The binder covers a patch of a bacterial sterol carrier protein where helix and strand lie side by side. The helical part presents mostly polar and charged side chains, while the strands offer acidic residues, hydrophobic ones and exposed backbone. The binder is an antibody Fv, examined here through a ranked series of variants. All structures are modeled, and all effects on binding are computed estimates that no experiment has tested.

Target sequence: MSFRVNNVEHYFNTLGDRFTREGSRGVHATYQFELEGSGTWHINISDGDFELHEGASELPTTTLKMKGEDYIKMVNGDLNGQMAFMTGKLKISGQIPMAMKLKSIFPQAEK

Starting design: VH: QVQLVQSGAEVKKPGASVKVSCKASGYTFKFYSIHWVRQAPGQGLEWMGYIVLNDGYTKYNEKFKGKATMTSDTSASTAYMELSSLRSDDTAVYYCARANTGRPSAKLYWGQGTTVTVSS VL: DIVMTQSPSTLSASVGDRVTITCKASQSVDYRLAWYQQKPGKAPKLLISDANKLESGVPSRFSGSGSGTEFTLTISSLQPDDFATYFCQQNLGGLITFGQGTKLEIK

Numbering runs sequentially along each chain and follows no antibody convention. Heavy-chain CDR-H1 lies against the strands, CDR-H2 faces the helix, and CDR-H3 touches both, while the light chain meets the region around target R21. Each trial makes one mutation in the reference, meaning the best design so far.

The first trial makes heavy-chain T101V in CDR-H3, and the variant should bind about as well as the reference. Threonine rests against target N13 and hydrogen-bonds to it. Valine, similar in shape but without a hydroxyl, keeps the packing and loses the bond, which suggests that the bond adds little net benefit. Threonine stays.

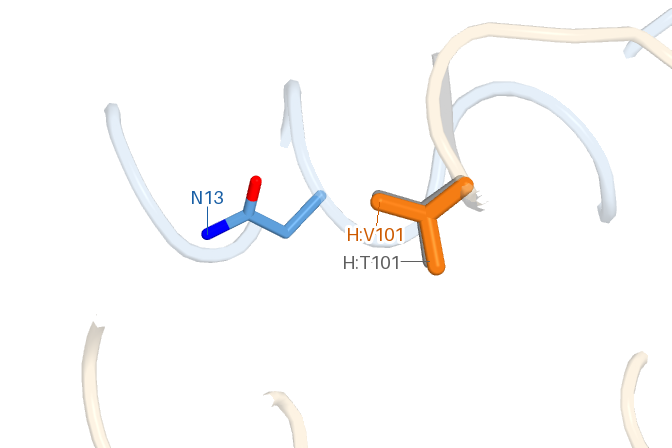
Heavy-chain T101V beside target N13, with the old side chain in gray, the new one in orange and the target in blue. Here and below, any dashes link polar atoms that lie close in one sampled model; the description keeps to bonds found in a majority of the models.

Heavy-chain Y57D, in CDR-H2, pushes predicted binding downward. The tyrosine lies against target H10 and T14 on the helix, whereas the aspartate variant cannot be placed with confidence. A short, charged side chain probably cannot cover the surface that the ring does.

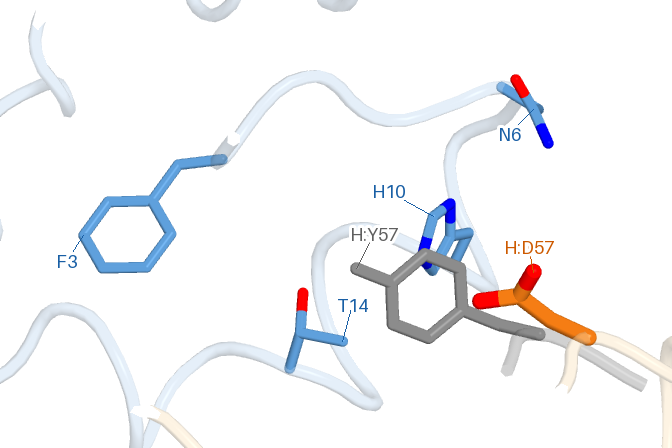
Heavy-chain Y57D with target F3, N6, H10 and T14.

With heavy-chain F31W, in CDR-H1, the modeled binder appears to bind far less tightly. Phenylalanine nestles against target W41, L52 and H53, and no reliable arrangement emerges for tryptophan. Both are aromatic, so the likely difficulty is fitting the larger indole into this spot.

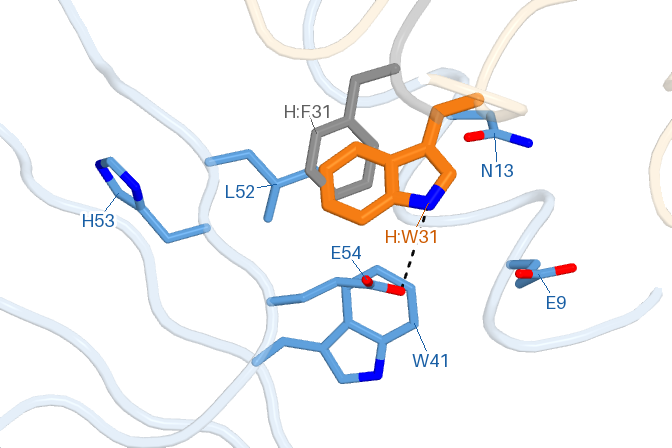
Heavy-chain F31W among target residues including W41, L52, H53 and E54.

The light-chain D50E variant, altered in CDR-L2, is expected to bind about as well as the reference. Aspartate only grazes target R21, while the longer glutamate forms a salt bridge with it. The cost of desolvating and ordering the two side chains may cancel the attraction, and the mutation is not kept.

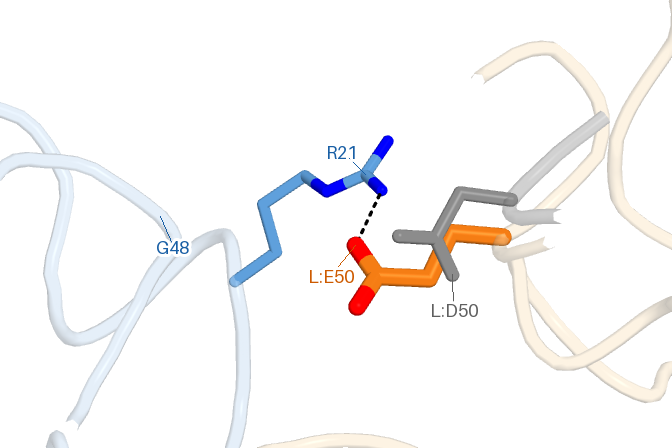
Light-chain D50E with target R21 and G48.

Light-chain R32Y, in CDR-L1, lowers predicted binding. Arginine hydrogen-bonds to the backbone of target G16 and F19, but the placement of the tyrosine variant is uncertain. A guanidinium group can donate to several carbonyl oxygens at once, a job that a single hydroxyl on a rigid ring is unlikely to take over.

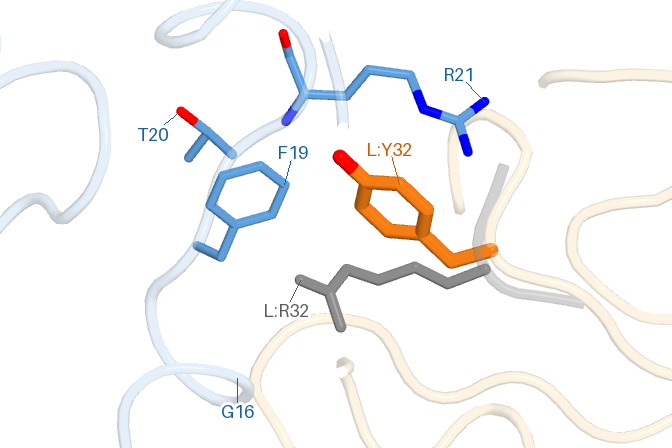
Light-chain R32Y, laid onto the reference pose, with target G16, F19, T20 and R21.

With light-chain Y31R, one position earlier in that loop, the binder is predicted to hold the target less tightly. Tyrosine lies against target R21, a familiar pairing of an aromatic ring with a cation. The variant has no dependable bound structure, plausibly because it replaces that ring with a second positive charge.

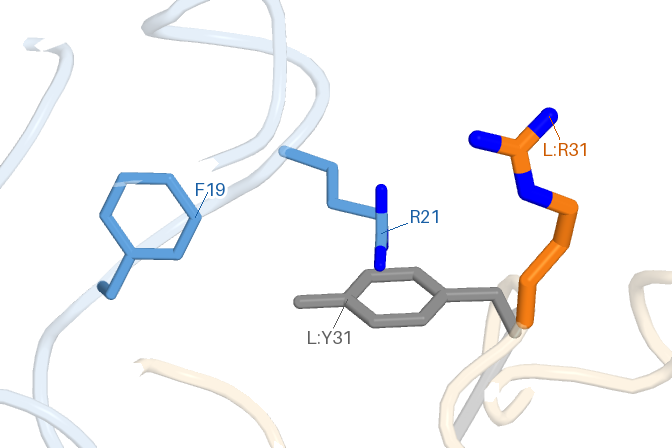
Light-chain Y31R with target F19 and R21.

The light-chain G94K variant, altered in CDR-L3, should bind less tightly than the reference. Glycine makes only glancing contact with target D17. Although lysine could in principle pair with that acid, the modeled complex is too uncertain to support such a bridge. The loop may need the small size or backbone freedom of glycine.

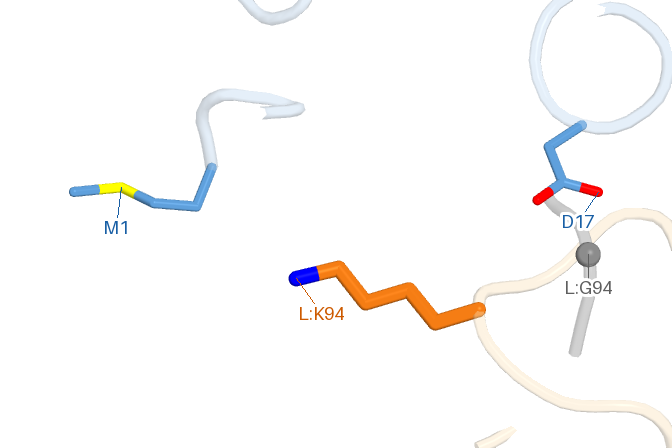
Light-chain G94K, laid onto the reference pose, with target M1 and D17.

Heavy-chain G102F, in CDR-H3, moves computed binding downward. Glycine forms a backbone-to-backbone hydrogen bond with target L52, which brings the loop close to the strand. The phenylalanine variant finds no convincing fit, perhaps because its ring obstructs that approach.

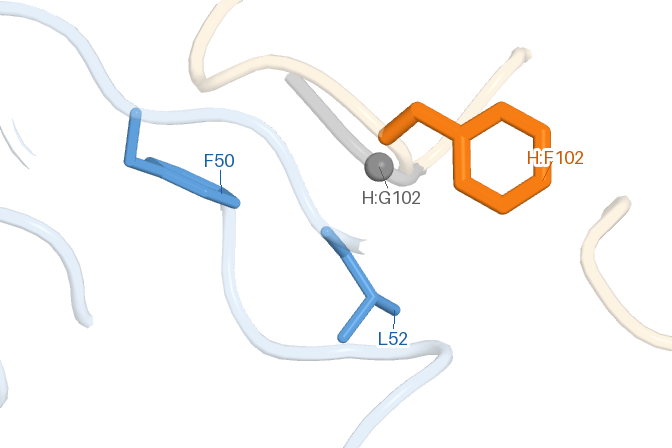
Heavy-chain G102F with target F50 and L52.

With heavy-chain G102Y, the modeled binder also appears to bind less tightly than the reference. Its position is again unsettled, so the backbone bond to target L52 cannot be counted on. Adding a hydroxyl does not rescue the ring, which points to bulk as the shared problem.

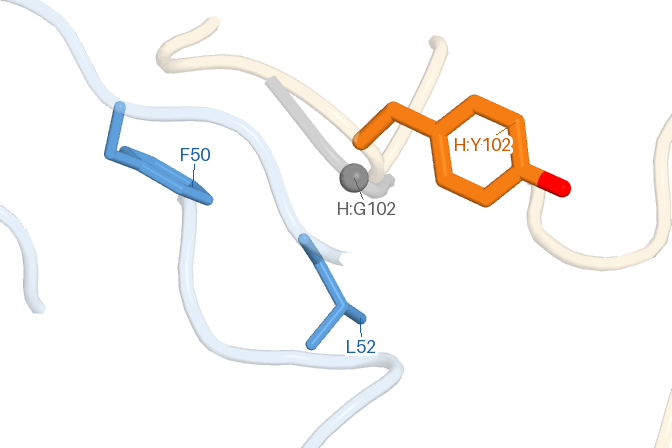
Heavy-chain G102Y with target F50 and L52.

The heavy-chain P104A variant, also in CDR-H3, should bind more tightly than the reference, which is still the starting design. Proline sits against target F19, D49 and F50. Alanine preserves that packing and adds a backbone hydrogen bond to target D49. Unlike proline, it has an amide hydrogen to donate, a likely source of the gain. The mutation is carried forward into a new reference.

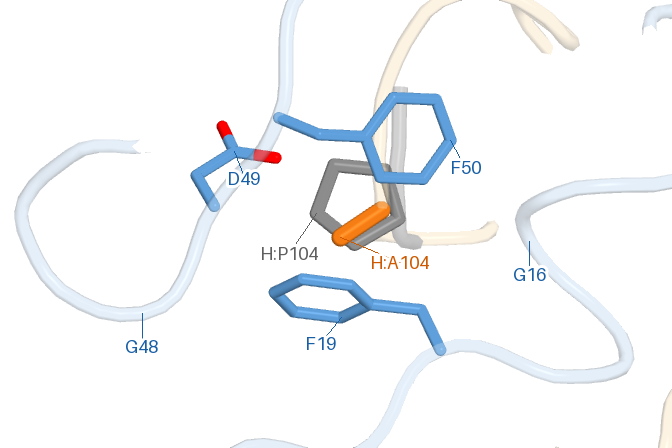
Heavy-chain P104A with target G16, F19, G48, D49 and F50.

Heavy-chain A104I sends predicted binding sharply downward. Where alanine combines its backbone bond with packing against target F19, D49 and F50, isoleucine yields no trustworthy complex. The site accommodates the compact proline and alanine but seems to lack room for a larger, branched side chain. Alanine stays.

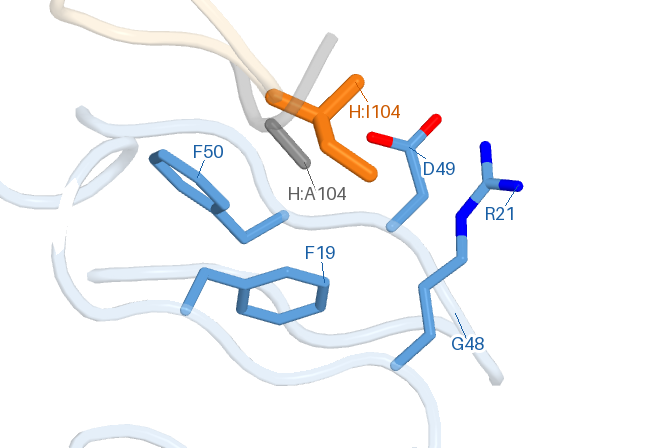
Heavy-chain A104I with target F19, R21, G48, D49 and F50.

With heavy-chain R103W, the binder is expected to bind far less tightly. This CDR-H3 arginine forms salt bridges with target D49 and E51 and also lies along E51. The tryptophan variant cannot be positioned reliably. Its neutral ring offers no countercharge to this acidic strand, which probably accounts for much of the loss.

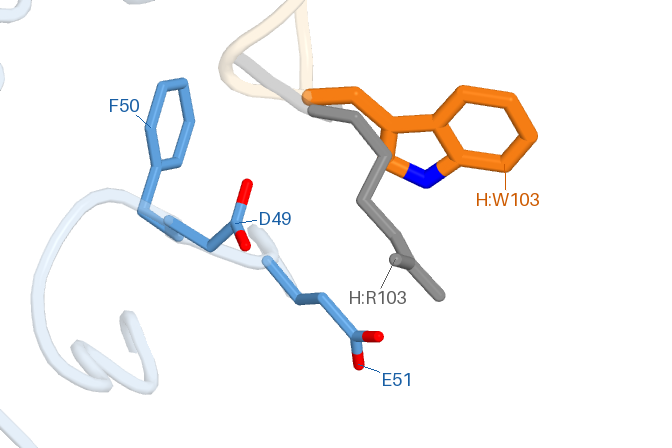
Heavy-chain R103W with target D49, F50 and E51.

The heavy-chain G102A variant should bind more tightly than the reference. Alanine retains the backbone hydrogen bond that glycine makes with target L52 and now packs against that residue too. A methyl group apparently fills a space too small for the aromatic rings. The mutation joins heavy-chain P104A in the reference.

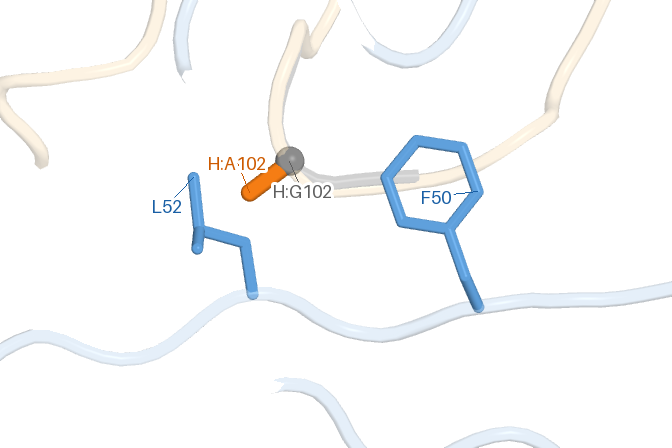
Heavy-chain G102A with target F50 and L52.

Heavy-chain A106L, farther along CDR-H3, pushes predicted binding upward. Neither alanine nor leucine touches the target consistently, so the contacts do not explain the result. An effect on the shape of the loop is possible but unproven. The mutation is added to the reference.

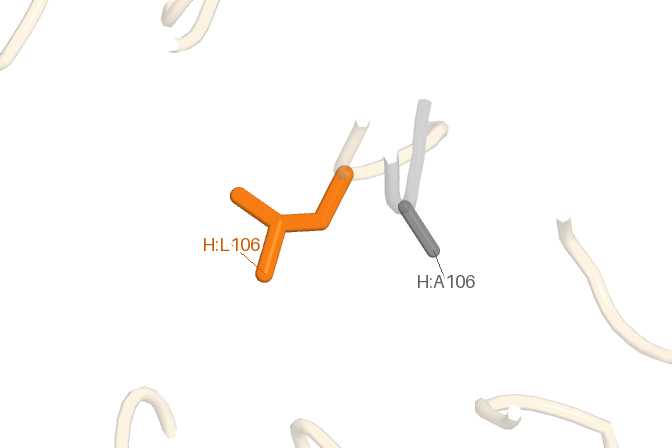
Heavy-chain A106L, with no target residue near enough to be drawn.

With heavy-chain A102L, the modeled binder appears to bind less tightly. Leucine keeps both the backbone bond and the packing with target L52, but contacts shift elsewhere. Heavy-chain F31 loses touch with target L52, and heavy-chain R103 loses a hydrogen bond to the backbone of target F50, while heavy-chain N54 gains one to target E9. The larger side chain seems to fit at the expense of nearby contacts, so alanine stays.

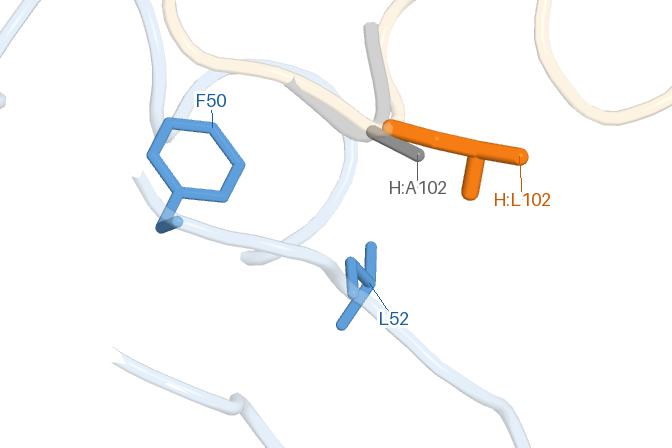
Heavy-chain A102L with target F50 and L52.

The heavy-chain Y57R variant should bind far less tightly than the reference. Tyrosine covers target H10 and T14, whereas arginine packs against and hydrogen-bonds to H10 alone. Heavy-chain K30 gains a salt bridge to target E9, but heavy-chain K59 loses its bridge to target D17. Also gone are the hydrogen bond between heavy-chain D55 and target N13 and the packing of heavy-chain F31 against target E54. Together with the aspartate trial, this suggests that the site prefers a neutral ring to either charge. Tyrosine stays.

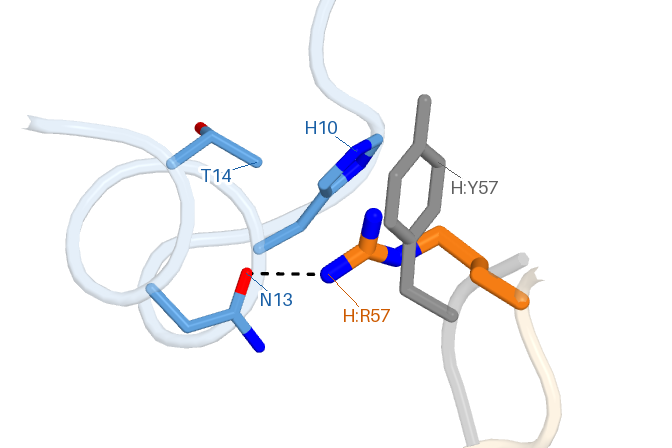
Heavy-chain Y57R with target H10, N13 and T14.

The best design of the series carries heavy-chain G102A, P104A and A106L, all in CDR-H3. It is predicted to bind far better than the starting design, and its interface is modeled with confidence.

Final design: VH: QVQLVQSGAEVKKPGASVKVSCKASGYTFKFYSIHWVRQAPGQGLEWMGYIVLNDGYTKYNEKFKGKATMTSDTSASTAYMELSSLRSDDTAVYYCARANTARASLKLYWGQGTTVTVSS VL: DIVMTQSPSTLSASVGDRVTITCKASQSVDYRLAWYQQKPGKAPKLLISDANKLESGVPSRFSGSGSGTEFTLTISSLQPDDFATYFCQQNLGGLITFGQGTKLEIK

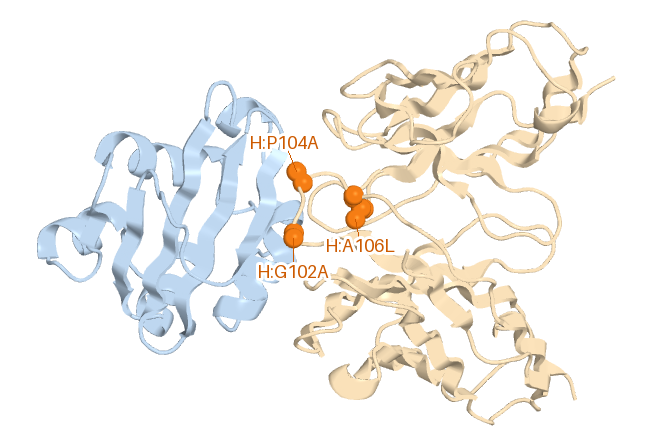
The whole final complex, with the target in pale blue, the binder in pale orange and the side chains of heavy-chain G102A, P104A and A106L as orange spheres.

Against this target, the predictions favor a CDR-H3 that lies close to the strand and bonds to it through its own backbone. Alanine is the best residue tried at heavy-chain 102, against target L52, and at heavy-chain 104, against target F19, D49 and F50. Between them, heavy-chain R103 supplies a positive charge for the acidic surface at target D49 and E51. Leucine is preferred to alanine at heavy-chain 106, although it makes no lasting contact.

Around this core, the models favor keeping heavy-chain F31 against target W41 and L52, heavy-chain Y57 over target H10 and T14, and light-chain Y31 beside target R21. They also favor light-chain R32 as a donor to the target backbone, and glycine over lysine at light-chain 94. Heavy-chain 101 and light-chain 50 accept the conservative mutations tried, without clear benefit. The changes to avoid are extra bulk at heavy-chain 31, 102 and 104, a charge in place of either of those tyrosines, and an aromatic ring in place of either of those arginines.